Side-chain requirements of a nanobody directed at a Bacillus MmcQ/YjbR family protein

The target is a Bacillus DNA-binding protein of the MmcQ/YjbR family, or possibly one domain of it, with the sequence: MNLVGKYSWLVDSIHSYKGAVCEWKAEWEADRFLIANKMFGMLGHNKEGEEIITLKCRPDQNEEYQNMYSHITPGYYMNKTHWISIQLEHSDAPKEFILSCLKDSYDLVYKALPKKVKIEIEKYPVNDE

The starting binder is a nanobody with the sequence: QVQLVESGGGLVQAGGSLRLSCAVSGRNFGAYSMGWFRQAPGKEREFVAGIEAYLGGTYVADSAKGRFTISRDNAKNSVYLQMDSLKPEDTALYYCAADAAWNLGGRTMTNEASYWGQGTQVTVSS

Here is the predicted structure of the unmutated complex.
């Protein structure tokens, strides 16, 4: 089963985020969540084969989240200060917490975009579905 | 899924012009950087021109600079390649490509785009 199908609740959530897309990257064997060509999430496997979602976060939250949940670790294959990875199968992190991290990751990446890019993104409607 | 359909190819005399179109289906057309590639028989596919998502920054390969112009129309979900001053060496199968992760400002587009059209043939006679 591909991860996009198994974890459709992650993918469906980003459809409400303006400009967000999910795209497969064969070299990483992972699905990337992207806004304006910038990644805000990566759905894949770590070196041990565990199913993870890797998300951007603030450095102070990074350490806090890792202390709160054993299934949250420094970002796999990413800058360890600004990214976390969350194990998805049998995770001790609740689904609603993971979704809040996903939204926060999108917001962090979106906020860092050039003002002109944000203006262009806001011209496109999103479905409320 | 994004689907790409090229049109506008054909036979033209050297020095002539053609306009290629790429109709893009799927959601979030604006989120994709778009490119045109071409492949002549027996050669590798090569980048011709690209246009970035949102801001629309454009890049044209040296072989086509000054002669080809890429543009996009977000209202029509379409990308265009205007080809002027055509030469016989421009003869090739032209592909439209789309990718949500290409950053044209920092690097050229590669042959590893997420989505490709079927191609439209351009033939330039001397």
């Amino acid at each position: 089963m591909n991860l996009v199908g198994k974890y459709s609740w992650l993918v469906d959530s980003i459809h409400s985020y303006k400009g967000a897309v999910c795209e497969w990257k064969a070299e990483w064997e992972a699905d990337r969540f992207l806004i304006a060509n910038k990644m805000f999430g990566m759905l894949g496997h770590n070196k041990e084969g565990e199913e993870i979602i890797t998300l951007k976060c603030r450095p102070d939250q990074n350490e806090e989240y890792q202390n709160m949940y054993s299934h949250i670790t420094p970002g796999y294959y990413m800058n360890k200060t600004h990214w976390i990875s969350i194990q998805l199968e049998h995770s001790d992190a609740p689904k609603e917490f993971i979704l809040s991290c996903l939204k926060d990751s999108y917001d962090l990446v979106y906020k860092a975009l050039p003002k002109k890019v944000k203006i262009e993104i806001e011209k496109y409607p999103v479905n409320d579905e | 899924q994004v689907q790409l359909v090229e049109s506008g190819g054909g036979l033209v005399q050297a020095g002539g012009s053609l306009r290629l179109s790429c109709a893009v289906s799927g959601r979030n057309f604006g989120a994709y950087s778009m490119g045109w590639f071409r492949q002549a028989p027996g050669k590798e596919r090569e980048f011709v021109a690209g246009i970035e998502a949102y801001l629309g920054g454009t890049y044209v390969a040296d072989s086509a600079k000054g002669r080809f112009t890429i543009s996009r129309d977000n209202a029509k979900n379409s990308v265009y390649l205007q080809m002027d001053s055509l030469k016989p060496e421009d003869t090739a199968l032209y592909y439209c490509a789309a990718d949500a992760a290409w950053n044209l400002g920092g690097r050229t587009m590669t042959n590893e785009a997420s989505y490709w059209g079927q191609g439209t043939q351009v033939t330039v006679s001397s």

The site spans a strand region containing target V21, E23 and L34, a loop carrying A36 and N37, and a helix that presents K116, V117, E120 and I121 and leads on to Y124. Initially, the binder's CDR1 lies by target H15, V21 and E23, CDR2 covers the helix, and CDR3 reaches E23, L34 and N37. Residues are numbered sequentially along each chain, without an antibody numbering scheme. All structures and binding effects described here are computed, and none has been tested by experiment. Each candidate is built on, and compared with, the best design so far, called the reference.

The first candidate is N28G+T110R. Binder N28 rests against target V21 and hydrogen bonds to the A20 backbone, while T110 has no lasting contact. Predicted binding is weaker. The complex cannot be modeled reliably, so the effects of removing the amide and adding a long cation remain unresolved.

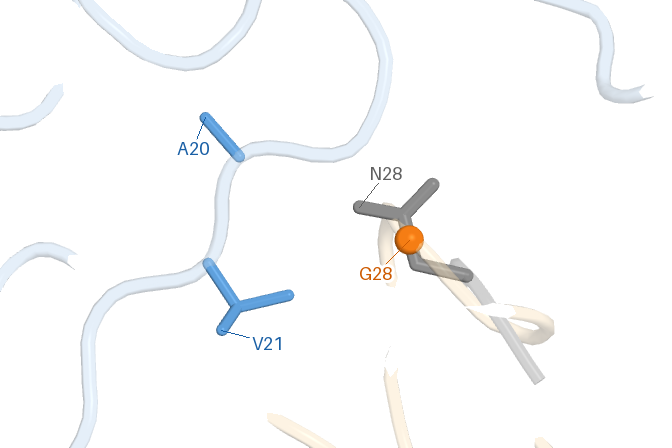
N28G near target A20 and V21, with the old side chain in gray, the new residue in orange and target residues in blue. Throughout, dashed lines are the polar contacts of just the one model drawn; the discussion ignores those that don't recur across predictions.

In L55Y+S114D, the binder exchanges a leucine lying against target K116 and V117 and a serine that grazes E23 and W24. The pair weakens predicted binding and leaves the placement uncertain. An aspartate could be repelled by E23, and tyrosine may fit the helix poorly.

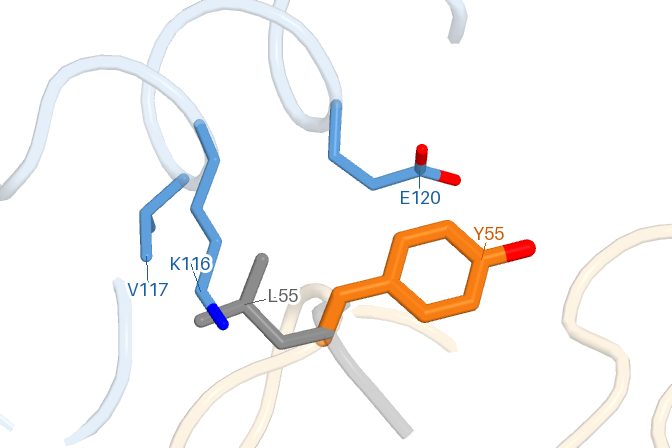
L55Y with target K116, V117 and E120.

Y32F+A53R alters binder Y32, which contacts target V21 and hydrogen bonds to E23, and A53, which only brushes N37. Here too the prediction is for weaker binding, with no dependable binding mode. Phenylalanine lacks the bonding hydroxyl, and arginine may be too large beside the target loop. The starting design remains the reference.

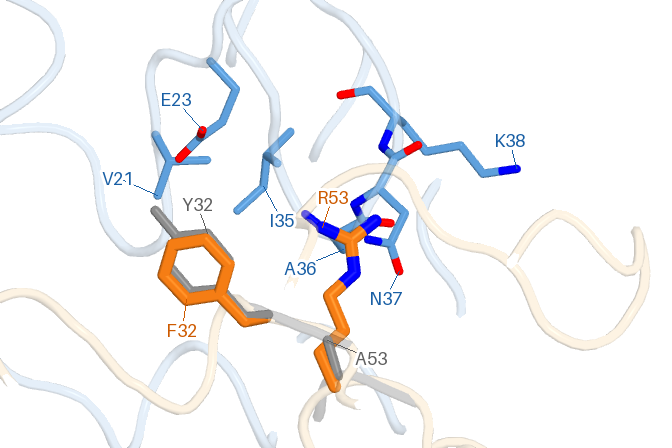
Y32F+A53R laid onto the reference pose, with target V21, E23 and I35 to K38.

N28G+D99S again removes the asparagine that meets target A20 and V21, this time along with a CDR3 aspartate that has no persistent contact. Predicted binding is far stronger, and both mutations are carried forward. G28 makes no regular contact, but the bonding around target E23 is rearranged. Binder S99 and the A100 backbone now hydrogen bond to it, while Y32 and Y115 cease to. Binder S114 settles against E23 and bonds to the W24 backbone. Removing a negative charge plausibly lets CDR3 approach this glutamate, although neither mutation is tested alone. The contacts of N28 are evidently dispensable in this combination.

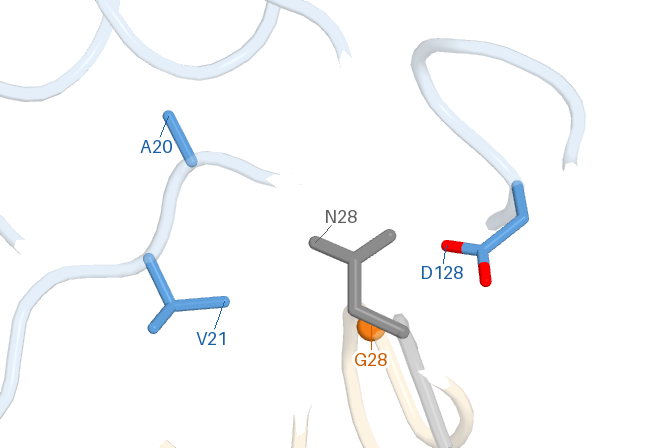
N28G with target A20, V21 and D128.

G30Y+L104G replaces a binder glycine with no stable contact and a leucine that leans on target A36. The result is stronger predicted binding, and this candidate becomes the reference. Y30 lies against target Y124 and hydrogen bonds to the P125 backbone, whereas G104 makes no lasting contact. Binder A100 gains contact with target L34, and the N111 backbone bonds to K25. Binder E112 forms a salt bridge with K25 and is no longer close to the like charge of E27, though S99 loses its bond to E23. The gain may come from the new aromatic anchor, from a CDR3 that reseats around the glycine, or from both.

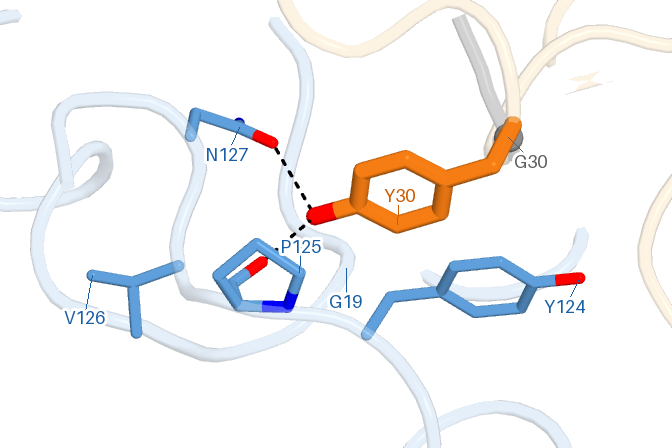
G30Y with target G19 and Y124 to N127.

Y30F+L55P changes the binder tyrosine that meets target Y124 and P125, and the leucine over K116 and V117. Predicted binding becomes much weaker. F30 keeps the Y124 contact but has no hydroxyl for P125, and P55 trades V117 for E120. Binder Y54 also loses target Y124, and N111 its bond to K25. The missing hydroxyl and proline's constraint on CDR2 are both plausible causes.

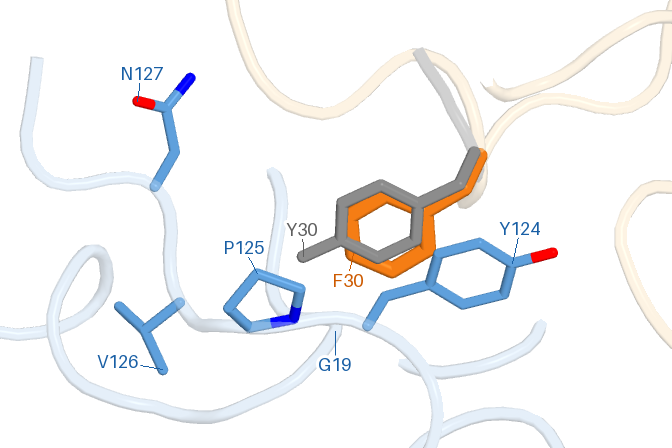
Y30F with target G19 and Y124 to N127.

The next candidate, L55V+Y115F, shortens the binder leucine at target K116 and V117 and takes the hydroxyl from a tyrosine resting on E23. Binding is predicted to be weaker. V55 retains both helix contacts, but F115 scarcely reaches E23, and the binder's A100 contact with L34 and S114 bond to W24 disappear. The losses cluster in CDR3, suggesting that Y115 helps seat that loop, although valine may contribute.

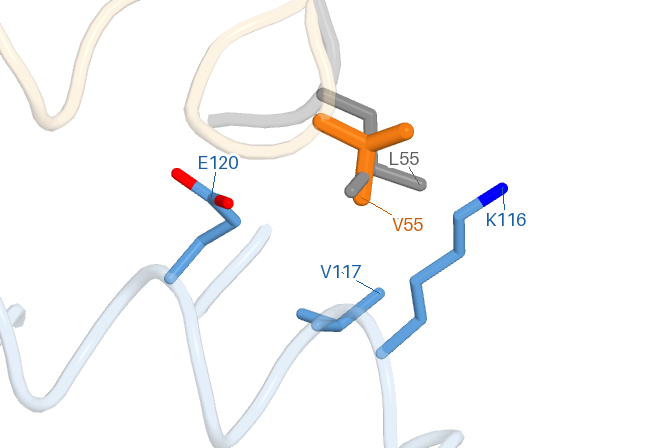
L55V with target K116, V117 and E120.

Y30D+Y115S substitutes small polar residues for the binder tyrosines at target Y124 and P125 and at E23, respectively. The predicted weakening is large, and no reliable pose emerges. Losing aromatic surface from both loops probably leaves too little to hold the binder in place.

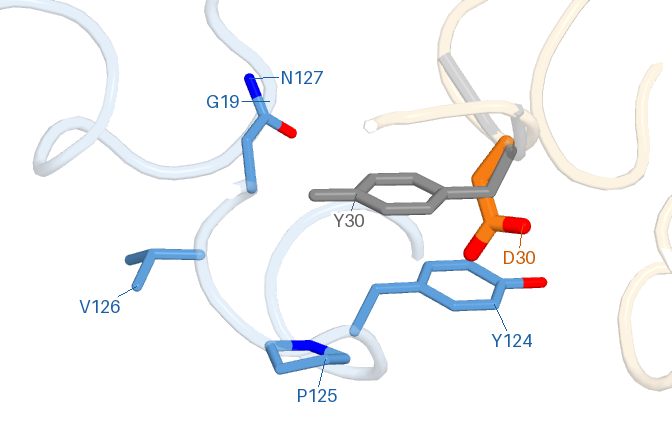
Y30D laid onto the reference pose, with target G19 and Y124 to N127.

Y30N+Y54R pairs a change at the binder's contact with target Y124 and P125 with one at Y54, which lies among A36, E120, I121 and Y124. Much weaker binding is predicted, and the arrangement of the complex is uncertain. Arginine could in principle pair with E120, but it seems a poor substitute for a ring on this largely nonpolar patch, and asparagine offers Y124 little surface.

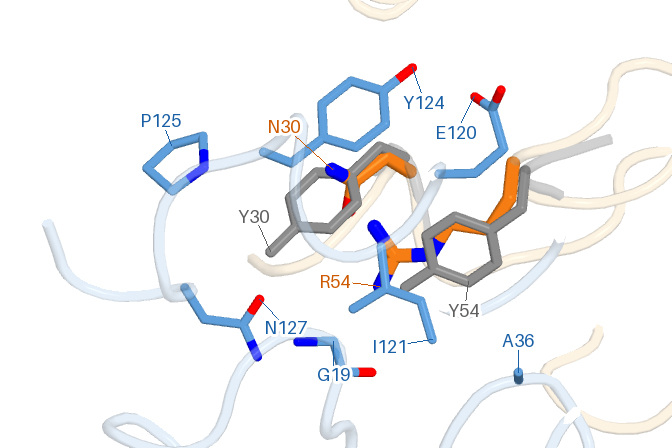
Y30N+Y54R laid onto the reference pose, with target G19, A36, E120, I121, Y124, P125 and N127.

A101S+S114Y concerns CDR3 alone. Binder A101 touches target L34, and S114 sits against E23, hydrogen bonding to it and to the W24 backbone. Together the mutations make predicted binding far weaker. S101 bonds to target R32 and, through its backbone, to E23, while Y114 contacts E23 and W24 without the serine's bonds. Binder A100 loses L34 and its backbone bond with N37, and N111 loses K25. The new polar contacts apparently cannot compensate for a loop that may be displaced by the bulky ring.

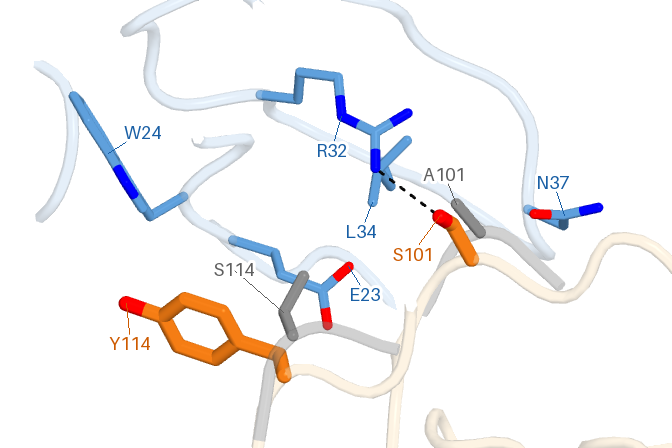
A101S+S114Y with target E23, W24, R32, L34 and N37.

With Y30L+L55F, the binder's ring at target Y124 and P125 becomes aliphatic, and its leucine at K116 and V117 becomes aromatic. Predicted binding weakens substantially. L30 still meets Y124 but cannot bond to P125, and F55 adds E120 to the leucine's contacts. The hydrogen bond from binder framework residue N74 to target Y124 is lost, as are the A100 bond with N37 and the A101 contact with L34. Hydrophobicity alone seems insufficient, since shape and hydrogen bonding also change.

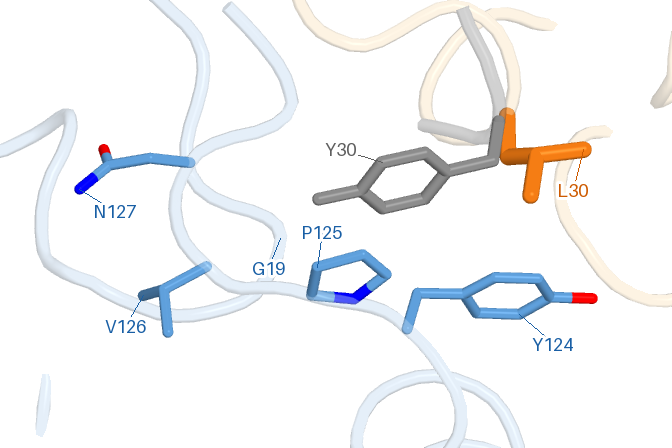
Y30L with target G19 and Y124 to N127.

Y32L+S114K replaces the binder tyrosine against target V21 and the serine bonded to E23 and W24. This candidate has far weaker predicted binding. L32 loses V21, and K114 lies against E23 without forming a salt bridge. Although binder S99 regains its bond to E23, A100 loses L34 and N37, and N111 loses K25. The same losses accompany S114Y, which suggests that small size matters more at position 114 than complementary charge.

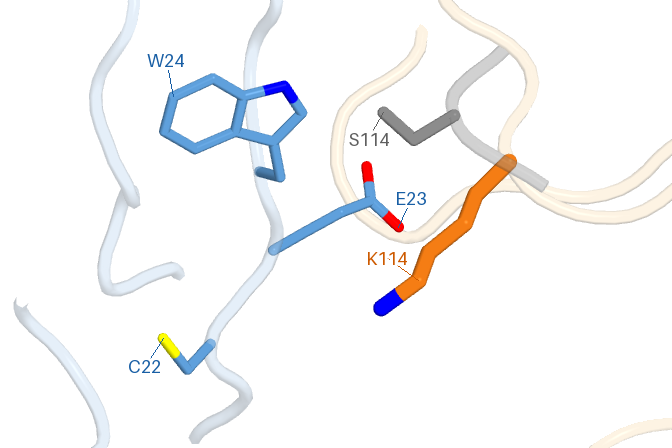
S114K with target C22, E23 and W24.

Y54I+A101G reduces the binder side chain spanning target A36, E120, I121 and Y124, and removes the methyl group at L34. The model predicts weaker binding. I54 contacts V117, E120 and I121 but misses A36 and Y124, while G101 gives up L34 and bonds to E23 through its backbone. New contacts from binder Y30 to target G19 do not make up the difference. Isoleucine appears able to cover the helix without bridging to the neighboring loop.

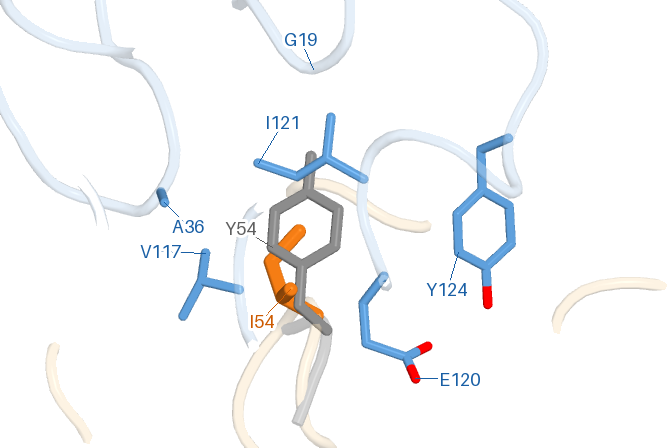
Y54I with target G19, A36, V117, E120, I121 and Y124.

G28S+L55Y changes a binder glycine without a regular partner and the leucine against target K116 and V117. Predicted binding is markedly weaker. S28 only skims V21, and Y55 leaves the leucine's site for a marginal contact with Y124. Binder Y54 loses target A36, and A100 loses L34. As with the earlier aromatic substitutions at position 55, a ring may disturb the fit, though the serine's share is unknown.

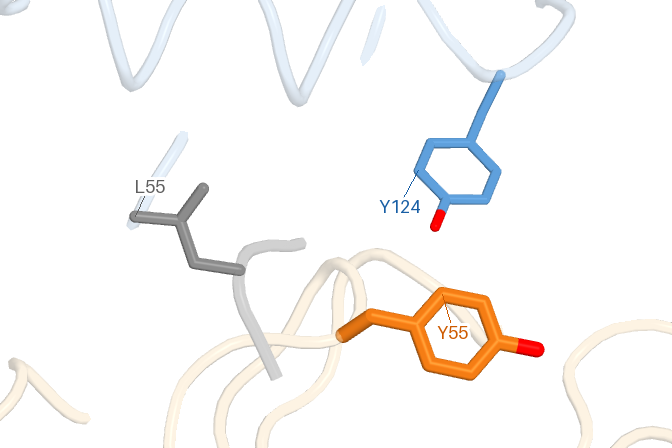
L55Y near target Y124, with the old binder laid onto the new pose.

Y30A+A101P truncates the binder tyrosine at target Y124 and P125 and puts proline in place of the alanine at L34. A large weakening of binding is predicted. A30 still touches Y124 but has no bond to P125, and P101 makes no sustained contact. The binder shifts, so that Y32 leaves target V21 and L55 moves from K116 and V117 to E120. A diminished CDR1 anchor and a constrained CDR3 could each promote this movement.

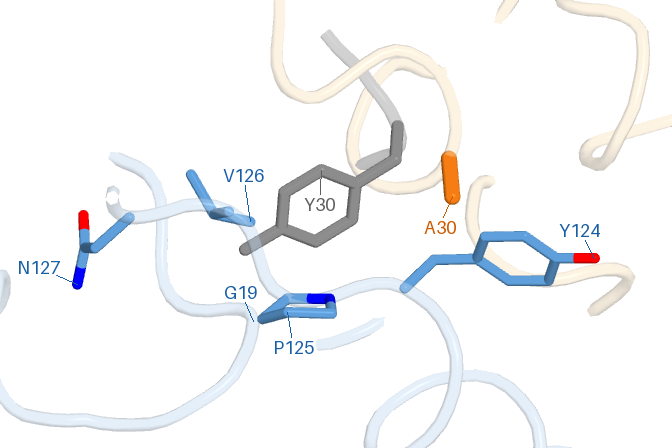
Y30A with target G19 and Y124 to N127.

Y30V+Y54D replaces the binder tyrosines flanking target Y124, of which Y30 also reaches P125 and Y54 also reaches A36, E120 and I121. Predicted binding is very much weaker, and the binder cannot be placed with confidence. Valine has neither ring nor hydroxyl, and aspartate would probably bring a negative charge close to E120.

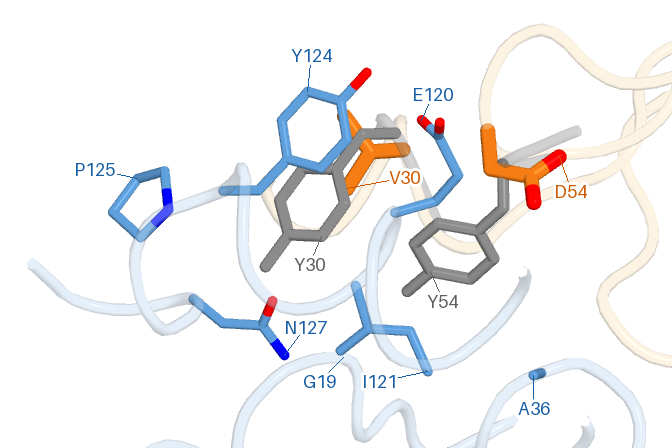
Y30V+Y54D laid onto the reference pose, with target G19, A36, E120, I121, Y124, P125 and N127.

The best design overall is the fifth candidate, which carries N28G+G30Y+D99S+L104G. Its predicted binding is far stronger than that of the starting design, and its interface is modeled with moderate confidence. Its sequence is: QVQLVESGGGLVQAGGSLRLSCAVSGRGFYAYSMGWFRQAPGKEREFVAGIEAYLGGTYVADSAKGRFTISRDNAKNSVYLQMDSLKPEDTALYYCAASAAWNGGGRTMTNEASYWGQGTQVTVSS

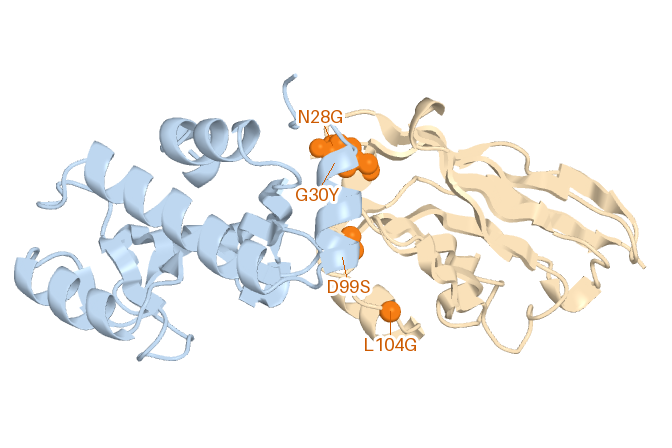
The final complex, with the target in pale blue, the binder in pale orange and side chains that differ from the start as orange spheres.

Because every candidate combines mutations, the preferences at individual positions are inferences. On the helical side of the site, the predictions favor tyrosine at binder position 30, offering a ring to target Y124 and a hydroxyl to the P125 backbone. They also favor tyrosine at 54 to span target A36, E120, I121 and Y124, and leucine at 55 over K116 and V117.

On the strand side, they favor a compact CDR3, with a neutral serine at 99, alanines at 100 and 101 against target L34, and serine at 114 bonding to E23 and W24. Binder Y32 and Y115 supply aromatic contacts to target V21 and E23, and E112 pairs with K25 and R32. Glycine is accommodated at binder positions 28 and 104. The predictions weigh against replacing the interface tyrosines, adding acidic side chains near target E23 or E120, enlarging binder positions 55 or 114, and placing proline at 55 or 101.